Engineer: The target is a bacterial nucleoside phosphorylase domain-containing protein: MKINNFQKTTYNPEEHNISNTLRYIAVFQLKYFSDIIMKQTKEAFNILCECEASIEAILNKEISIKFDKITLKNRVFVSFHAEKIIFSTTGNTNVDCVAILTAATAFLSEATGKAIFLTGYITYGHFYLHEERQIMCGKPYVIANQFAENIKINAIVCDKIIKQNLEEARLFTKDDSLFSQLGKSLIFDWDVPVDGSLIQGGIIKKEMFVIDWPRYSLDIFEAIRSYTVEEFYAPFQHIHGNLETLDHEKRTYIDETLLFLNHCLSKSVSLFNSTI

The starting design is a 74-residue minibinder: GVYELLKELADIAVNSDDYYDDMDKAMRKYIEENGLSEEQQLELVLHAFQIIFTREMNPDGLPKVLAFFRRDSQ

Backbone model:
Amino acid sequence: MKINNFQKTTYNPEEHNISNTLRYIAVFQLKYFSDIIMKQTKEAFNILCECEASIEAILNKEISIKFDKITLKNRVFVSFHAEKIIFSTTGNTNVDCVAILTAATAFLSEATGKAIFLTGYITYGHFYLHEERQIMCGKPYVIANQFAENIKINAIVCDKIIKQNLEEARLFTKDDSLFSQLGKSLIFDWDVPVDGSLIQGGIIKKEMFVIDWPRYSLDIFEAIRSYTVEEFYAPFQHIHGNLETLDHEKRTYIDETLLFLNHCLSKSVSLFNSTI
Amino acid sequence: GVYELLKELADIAVNSDDYYDDMDKAMRKYIEENGLSEEQQLELVLHAFQIIFTREMNPDGLPKVLAFFRRDSQ
Repeated sequence: MKINNFQKTTYNPEEHNISNTLRYIAVFQLKYFSDIIMKQTKEAFNILCECEASIEAILNKEISIKFDKITLKNRVFVSFHAEKIIFSTTGNTNVDCVAILTAATAFLSEATGKAIFLTGYITYGHFYLHEERQIMCGKPYVIANQFAENIKINAIVCDKIIKQNLEEARLFTKDDSLFSQLGKSLIFDWDVPVDGSLIQGGIIKKEMFVIDWPRYSLDIFEAIRSYTVEEFYAPFQHIHGNLETLDHEKRTYIDETLLFLNHCLSKSVSLFNSTI
Repeated sequence: GVYELLKELADIAVNSDDYYDDMDKAMRKYIEENGLSEEQQLELVLHAFQIIFTREMNPDGLPKVLAFFRRDSQ
């Protein structure tokens, strides 16, 4: 099993801050991927290789924080476990918060553009990682994994601490910069469909914090501010079958994703339609 | 208008060593001159960060983002 940014090295664990276990964790689940594995195993493998290549390209990018540049792969480690992709930061600072938000958003945006359904959850806590042995342990993984499995929307959902830390970080510029306001609009409240009411008959809506990933996918969503379900789903049909043949759960996932997507794309209309 | 500002912000993002501060100054000038509401200011900041994100993550996509803004402004 290959782990992309856990490539074998003789690095000292202390170089990865192993004594500090507090970090940011993101768990992604490739949705409806078990069916692909069972029916088209080689295609499923190719999809995982494409995800790995996309992540490697993202991790090799530099981002600007307080006039410094950081490389994402020095801050974010990624591991693959079948239909799960796990991001973790090397540290627990606000720079690490920005790094994982940037990497996660870029990854979901690129994957969606390749017709890959993803659900992600980001949280913060004590997470133990042995890079060479591929051993992972921590409460934030258990929590994020459960949410990634049960959330039924193509999006990234965040623990409250993520939004709070982004709003407090002020890492892009000086303290009174307009960019300090990013946390108010980048991560916002949404009624998220969650499979947590099996006894009560299906999916419920919970108010949770969601990343505005569609805004950062405008090279995918050029000039279209509102999508029909047919337009949105068309690229996915090759892998997941005709829209009319989808079961209720898949259809709900797609419909809820479309509702969120169209909401995010419509938010800029007031600025352009004003008489300013 | 707004498109001309966003085009200026993109030029700053490509050409300035200090582009966070230079974009902030350009946006503040536009906000004051046009009396933008708080909601409009948040959307402008979101567009400015979108330009930076594209420049950092996928610079070849920056002309596409500008083309998107031009269509919306017309």

Where do they meet?

Analyst: The binder's second and third helices cover a hydrophobic patch around the target's Phe172, Leu178, Phe179 and Leu182, with the third extending past Arg215 and Tyr216 toward Ile63. The first and fourth helices approach the target's Phe272. All structures and effects here are computed predictions, assessed at the interface rather than measured.

Engineer: What happens with Phe49→Leu in the third helix and Phe69→Val in the fourth?

Analyst: Predicted affinity falls. The binder's Phe49 touches the target's Phe172, Leu182 and Tyr216, whereas leucine reaches only Leu182. Valine gives up a faint contact with the target's Phe272. Lost hydrophobic contact may matter, but neither substitution is isolated. The starting design remains the running best.

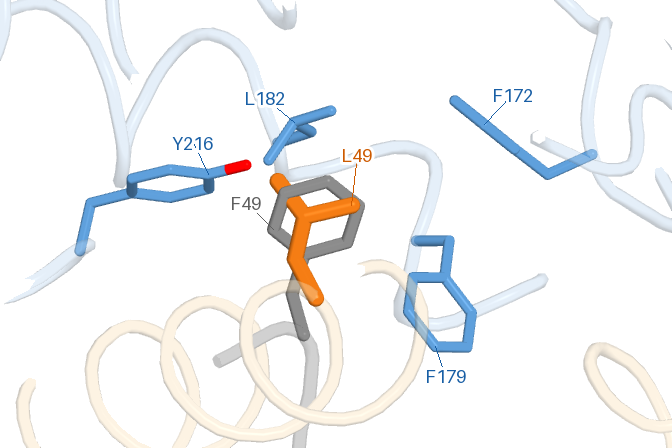
Phe49→Leu, with the old side chain gray, the new one orange and the target's Phe172, Phe179, Leu182 and Tyr216 blue. Here and below, any dashes link polar atoms that lie close in one sampled model; the discussion ignores those that don't recur across predictions.

Engineer: And Leu36→Arg, in a loop, with Phe49→Ile?

Analyst: This is expected to be a far weaker binder, and both are dropped. The original leucine rests against the target's Ile276, so arginine puts a charge where a nonpolar contact was, while isoleucine removes the ring at 49. The design cannot be placed reliably on the target, leaving the cause uncertain.

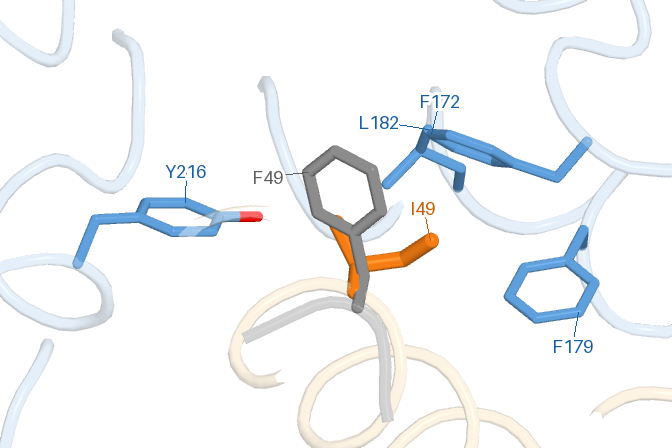
Phe49→Ile near the target's Phe172, Phe179, Leu182 and Tyr216.

Engineer: What about Arg28→Lys alone, in the second helix?

Analyst: Computed binding goes up sharply, making this the running best. Lysine keeps arginine's positive charge, its hydrogen bond to the backbone of the target's Asp176 and its contact with Leu178. Elsewhere, the binder's Lys64 gains contact with the target's Asp219, and contacts at the target's Ser64 rearrange. These small differences don't explain so large a gain.

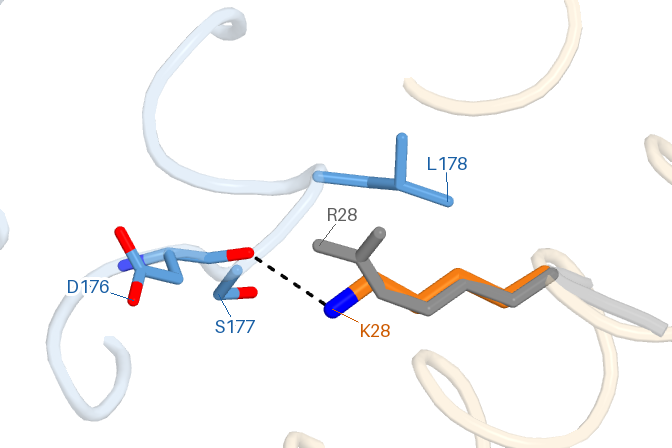
Arg28→Lys beside the target's Asp176, Ser177 and Leu178.

Engineer: How does Leu46→Ala in the third helix fare with Asn58→Phe in the following loop?

Analyst: The pair is predicted to improve binding and carries forward. Alanine retains contact with the target's Arg215 but loses Ser185 and Leu186. Phenylalanine trades asparagine's hydrogen bond to the target's Asp219 for a fit against Ala106, Ser109 and Glu110. The binder also resettles, bringing its first helix against the target's Phe221. The added surface plausibly helps, though the two effects are entangled.

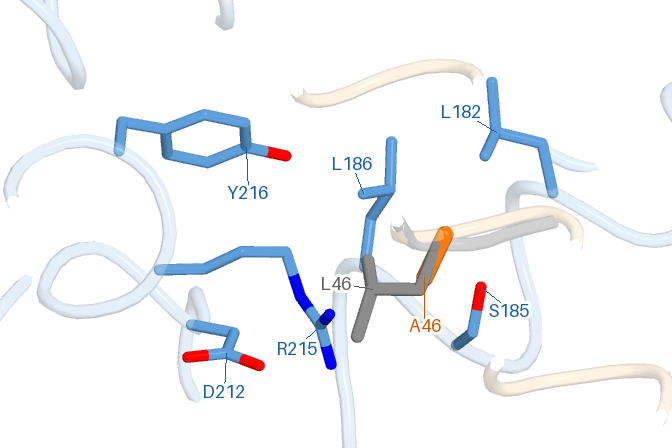
Leu46→Ala among the target's Leu182, Ser185, Leu186, Asp212, Arg215 and Tyr216.

Engineer: Suppose Tyr20→Phe, in the second helix, comes with Phe58→Asn.

Analyst: That is predicted to weaken binding, so the running best stands. Without its hydroxyl, the ring at 20 still meets the target's Phe172 and Phe179. Asparagine at 58 finds no lasting partner, and the binder moves, losing the target's Phe221. This is consistent with a useful ring at 58, although the missing hydroxyl could contribute.

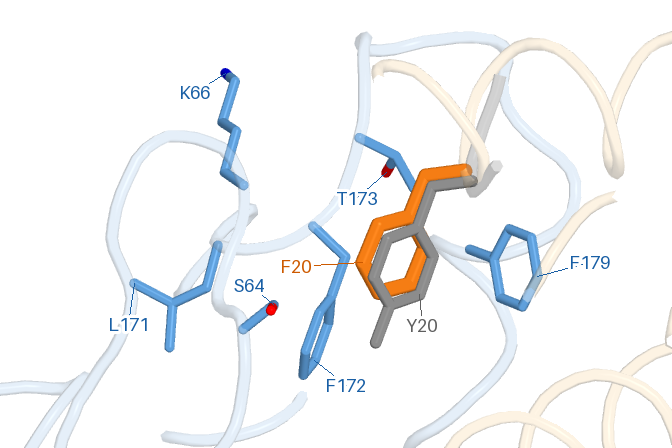
Tyr20→Phe near the target's Ser64, Phe172, Thr173 and Phe179.

Engineer: What do Tyr19→Gly and Asp21→Val do in the second helix?

Analyst: Computed binding goes down, and neither is kept. Glycine loses tyrosine's hydrogen bond to the target's Ser64, while position 21 has no persistent contact either way. The binder's Ile52 also leaves the target's Phe179. Glycine and valine are both poor helix formers, so together they may unsettle this helix.

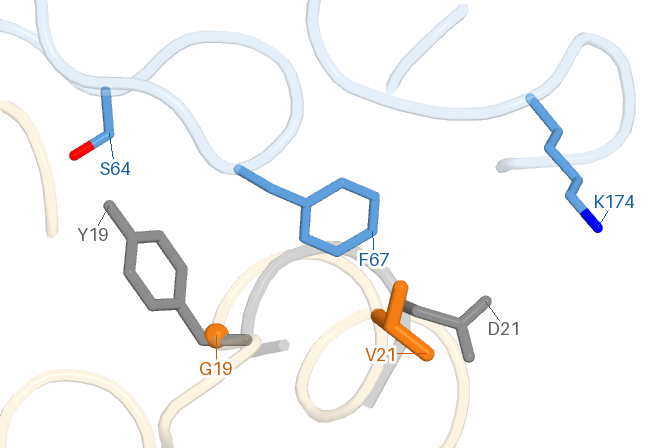
Tyr19→Gly and Asp21→Val with the target's Ser64, Phe67 and Lys174.

Engineer: And Val2→Leu in the first helix with Tyr20→Ile?

Analyst: Predicted affinity falls steeply, leaving the running best in place. Leucine still touches the target's Leu271 and Phe272 but loses Thr275. Isoleucine still touches the target's Phe172 and Phe179, though a branched side chain may fit those rings less well than a flat one. The contacts alone hardly account for the size of the drop.

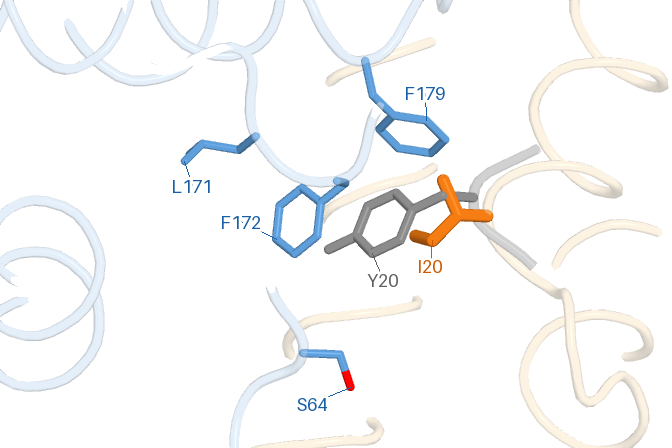
Tyr20→Ile beside the target's Ser64, Leu171, Phe172 and Phe179.

Engineer: What about Leu44→Phe in the third helix and Val65→Glu in the fourth?

Analyst: They are predicted to impair binding and are set aside. Phenylalanine turns a glancing contact with the target's Leu271 into a steady one, but the binder's Leu36 loses that same partner. Position 65 moves from the target's Thr112 and Trp213 to Gly113 and Lys114. A carboxylate may suit valine's surroundings poorly, though either substitution could be responsible.

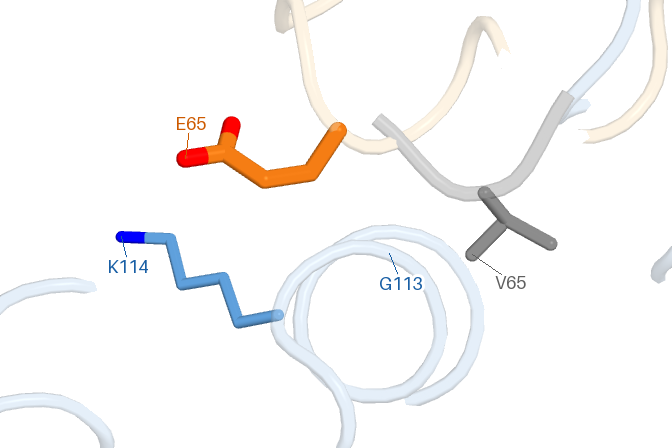
Val65→Glu near the target's Gly113 and Lys114, with the old binder laid onto the new pose.

Engineer: How about Asp21→Gln with Phe69→Leu?

Analyst: Predicted affinity is about the same, and the running best stays. Position 21 remains clear of the target. In the running best, Phe69 lies against the target's Tyr227, Glu231, Phe232 and Pro235, and its backbone hydrogen-bonds to Arg225. Leucine holds none of these, which suggests they contribute little.

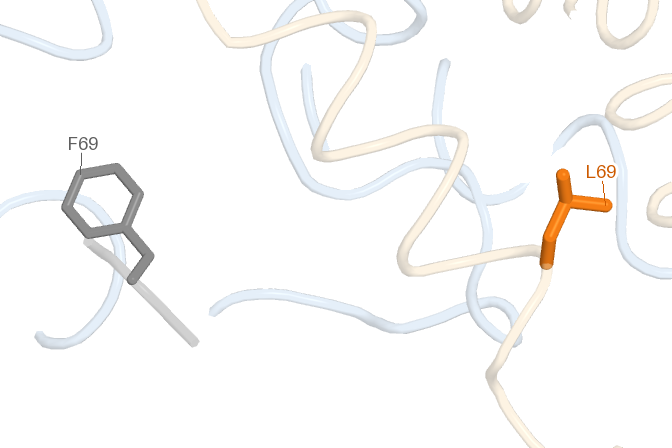
Phe69→Leu, with the old binder laid onto the new pose and no target residue close enough to draw.

Engineer: What comes of Met57→Ile, ending the third helix, and Gly61→Lys in the fourth?

Analyst: This design is expected to be a stronger binder and becomes the running best. Isoleucine stays against the target's Lys61 and Thr102, giving up Leu72, Ala106 and a backbone hydrogen bond. Where glycine had no stable contact, the binder's new lysine forms a salt bridge with the target's Asp219. That charge pairing is a plausible source of the gain, but the binder also shifts and neither substitution appears alone.

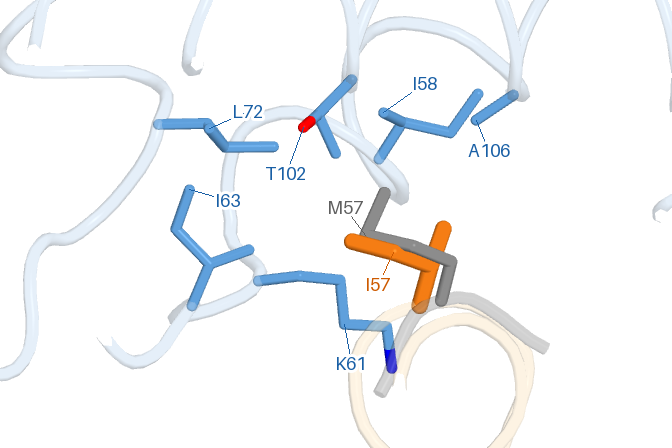
Met57→Ile among the target's Ile58, Lys61, Ile63, Leu72, Thr102 and Ala106.

Engineer: And Glu56→Ala in the third helix with Asp72→Ala in the fourth?

Analyst: Predicted affinity rises, and both join the running best. Ala56 keeps contact with the target's Ile63 but loses glutamate's hydrogen bonds to Ser64, whose backbone now bonds to the binder's Tyr20. Ala72 nestles against the target's Ile224 and Phe272, where aspartate had no steady partner. Removing charges beside nonpolar surface may lower the cost of shedding water.

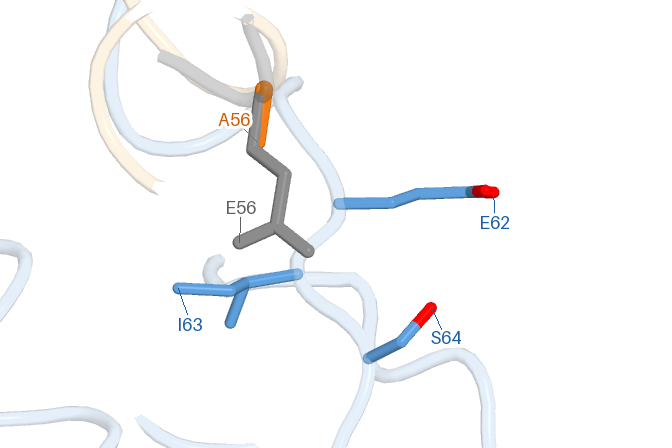
Glu56→Ala beside the target's Glu62, Ile63 and Ser64.

Engineer: What does Phe68→Val do by itself in the fourth helix?

Analyst: Computed binding is essentially unchanged, so phenylalanine stays. Valine keeps the target's Leu218, Glu222 and Ala223 but no longer reaches Phe221 or Ile224. The binder's Arg71 swaps its other contacts with the target's Glu222 for a salt bridge. A smaller hydrophobic side chain seems sufficient here.

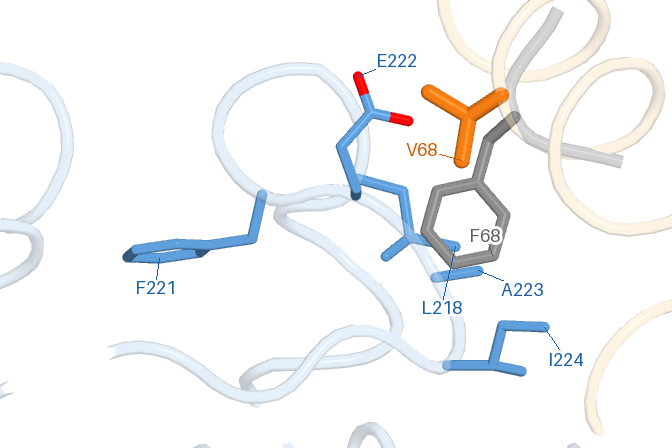
Phe68→Val against the target's Leu218, Phe221, Glu222, Ala223 and Ile224.

Engineer: What about Ala46→Gln with Gln50→Asn, both in the third helix?

Analyst: Predicted affinity holds level, and neither is adopted. Gln46 adds hydrogen bonds to the target's Asp212, Tyr216 and the backbone of Ser185. The shorter Asn50 keeps the bond to the backbone of the target's Arg215 but loses its packing there. New hydrogen bonds may simply replace those made with water, or the substitutions may offset each other.

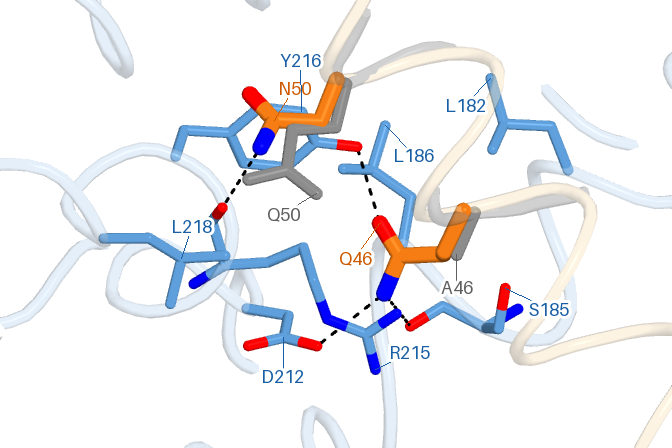
Ala46→Gln and Gln50→Asn near the target's Ser185, Asp212, Arg215 and Tyr216.

Engineer: And Tyr19→Gly with Phe49→Ser?

Analyst: Computed binding shows no real change, so the running best stands. Serine gives up the ring's contacts with the target's Ile63, Phe172, Leu182 and Leu186, and hydrogen-bonds to Tyr216. Gly19 again loses the target's Ser64, but the binder's Asp17 bonds to it and forms a salt bridge with the target's Lys69. These gains may compensate. Either way, the earlier losses do not establish that Tyr19 or Phe49 is indispensable.

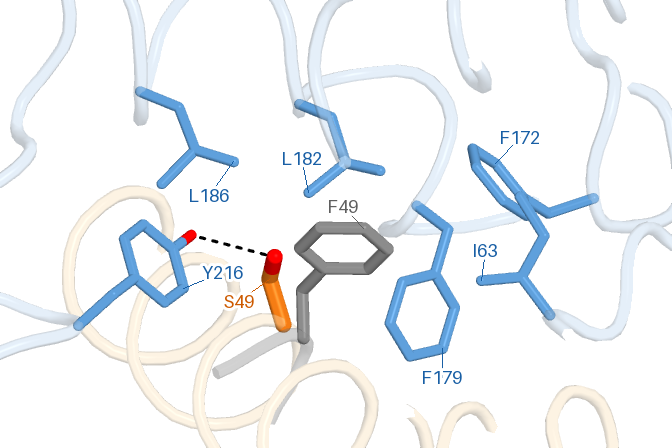
Phe49→Ser among the target's Ile63, Phe172, Phe179, Leu182, Leu186 and Tyr216.

Engineer: Which design is best overall?

Analyst: The one carrying Arg28→Lys, Leu46→Ala, Glu56→Ala, Met57→Ile, Asn58→Phe, Gly61→Lys and Asp72→Ala. It is expected to be a far stronger binder than the start, and its interface is predicted with confidence. Its sequence is: GVYELLKELADIAVNSDDYYDDMDKAMKKYIEENGLSEEQQLELVAHAFQIIFTRAIFPDKLPKVLAFFRRASQ

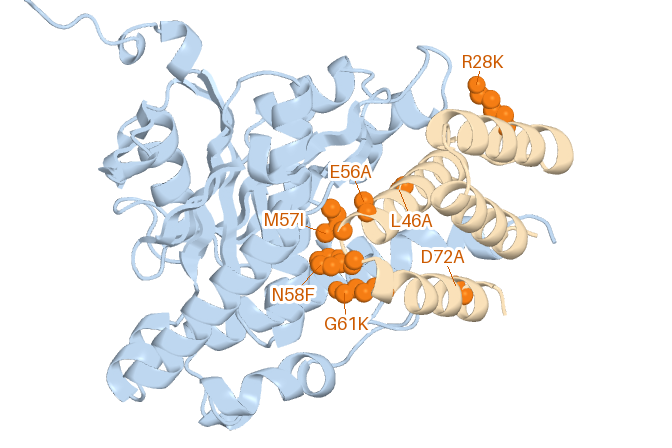
The final complex, with the target pale blue, the binder pale orange and side chains that differ from the start as orange spheres.

Engineer: So what does this target want from a binder?

Analyst: The predictions favor a hydrophobic core of binder residues Tyr20, Met23, Met27, Ile31, Val45, Phe49 and Ile52 over the target's Phe172, Leu178, Phe179 and Leu182, though most of these go unvaried. Around it, they favor Lys28 at the backbone of the target's Asp176, the one gain traced to a single substitution, and Lys61 opposite the target's Asp219. The binder's Glu43 and Gln50 hold the target's Arg215 through a salt bridge and a hydrogen bond.

The favored designs also have a ring at binder position 58 against the target's Ala106, isoleucine at 57, and small, uncharged side chains at 56 and 72. There is latitude at 46 for alanine or glutamine, and at 68 and 69 for somewhat smaller hydrophobic residues.

The predictions argue against replacing the binder's Tyr20 or placing charges at 36 and 65. They also disfavor leucine or isoleucine at 49, although serine is tolerated in a later design. All these cautions come from paired substitutions, so they apply most firmly to those combinations.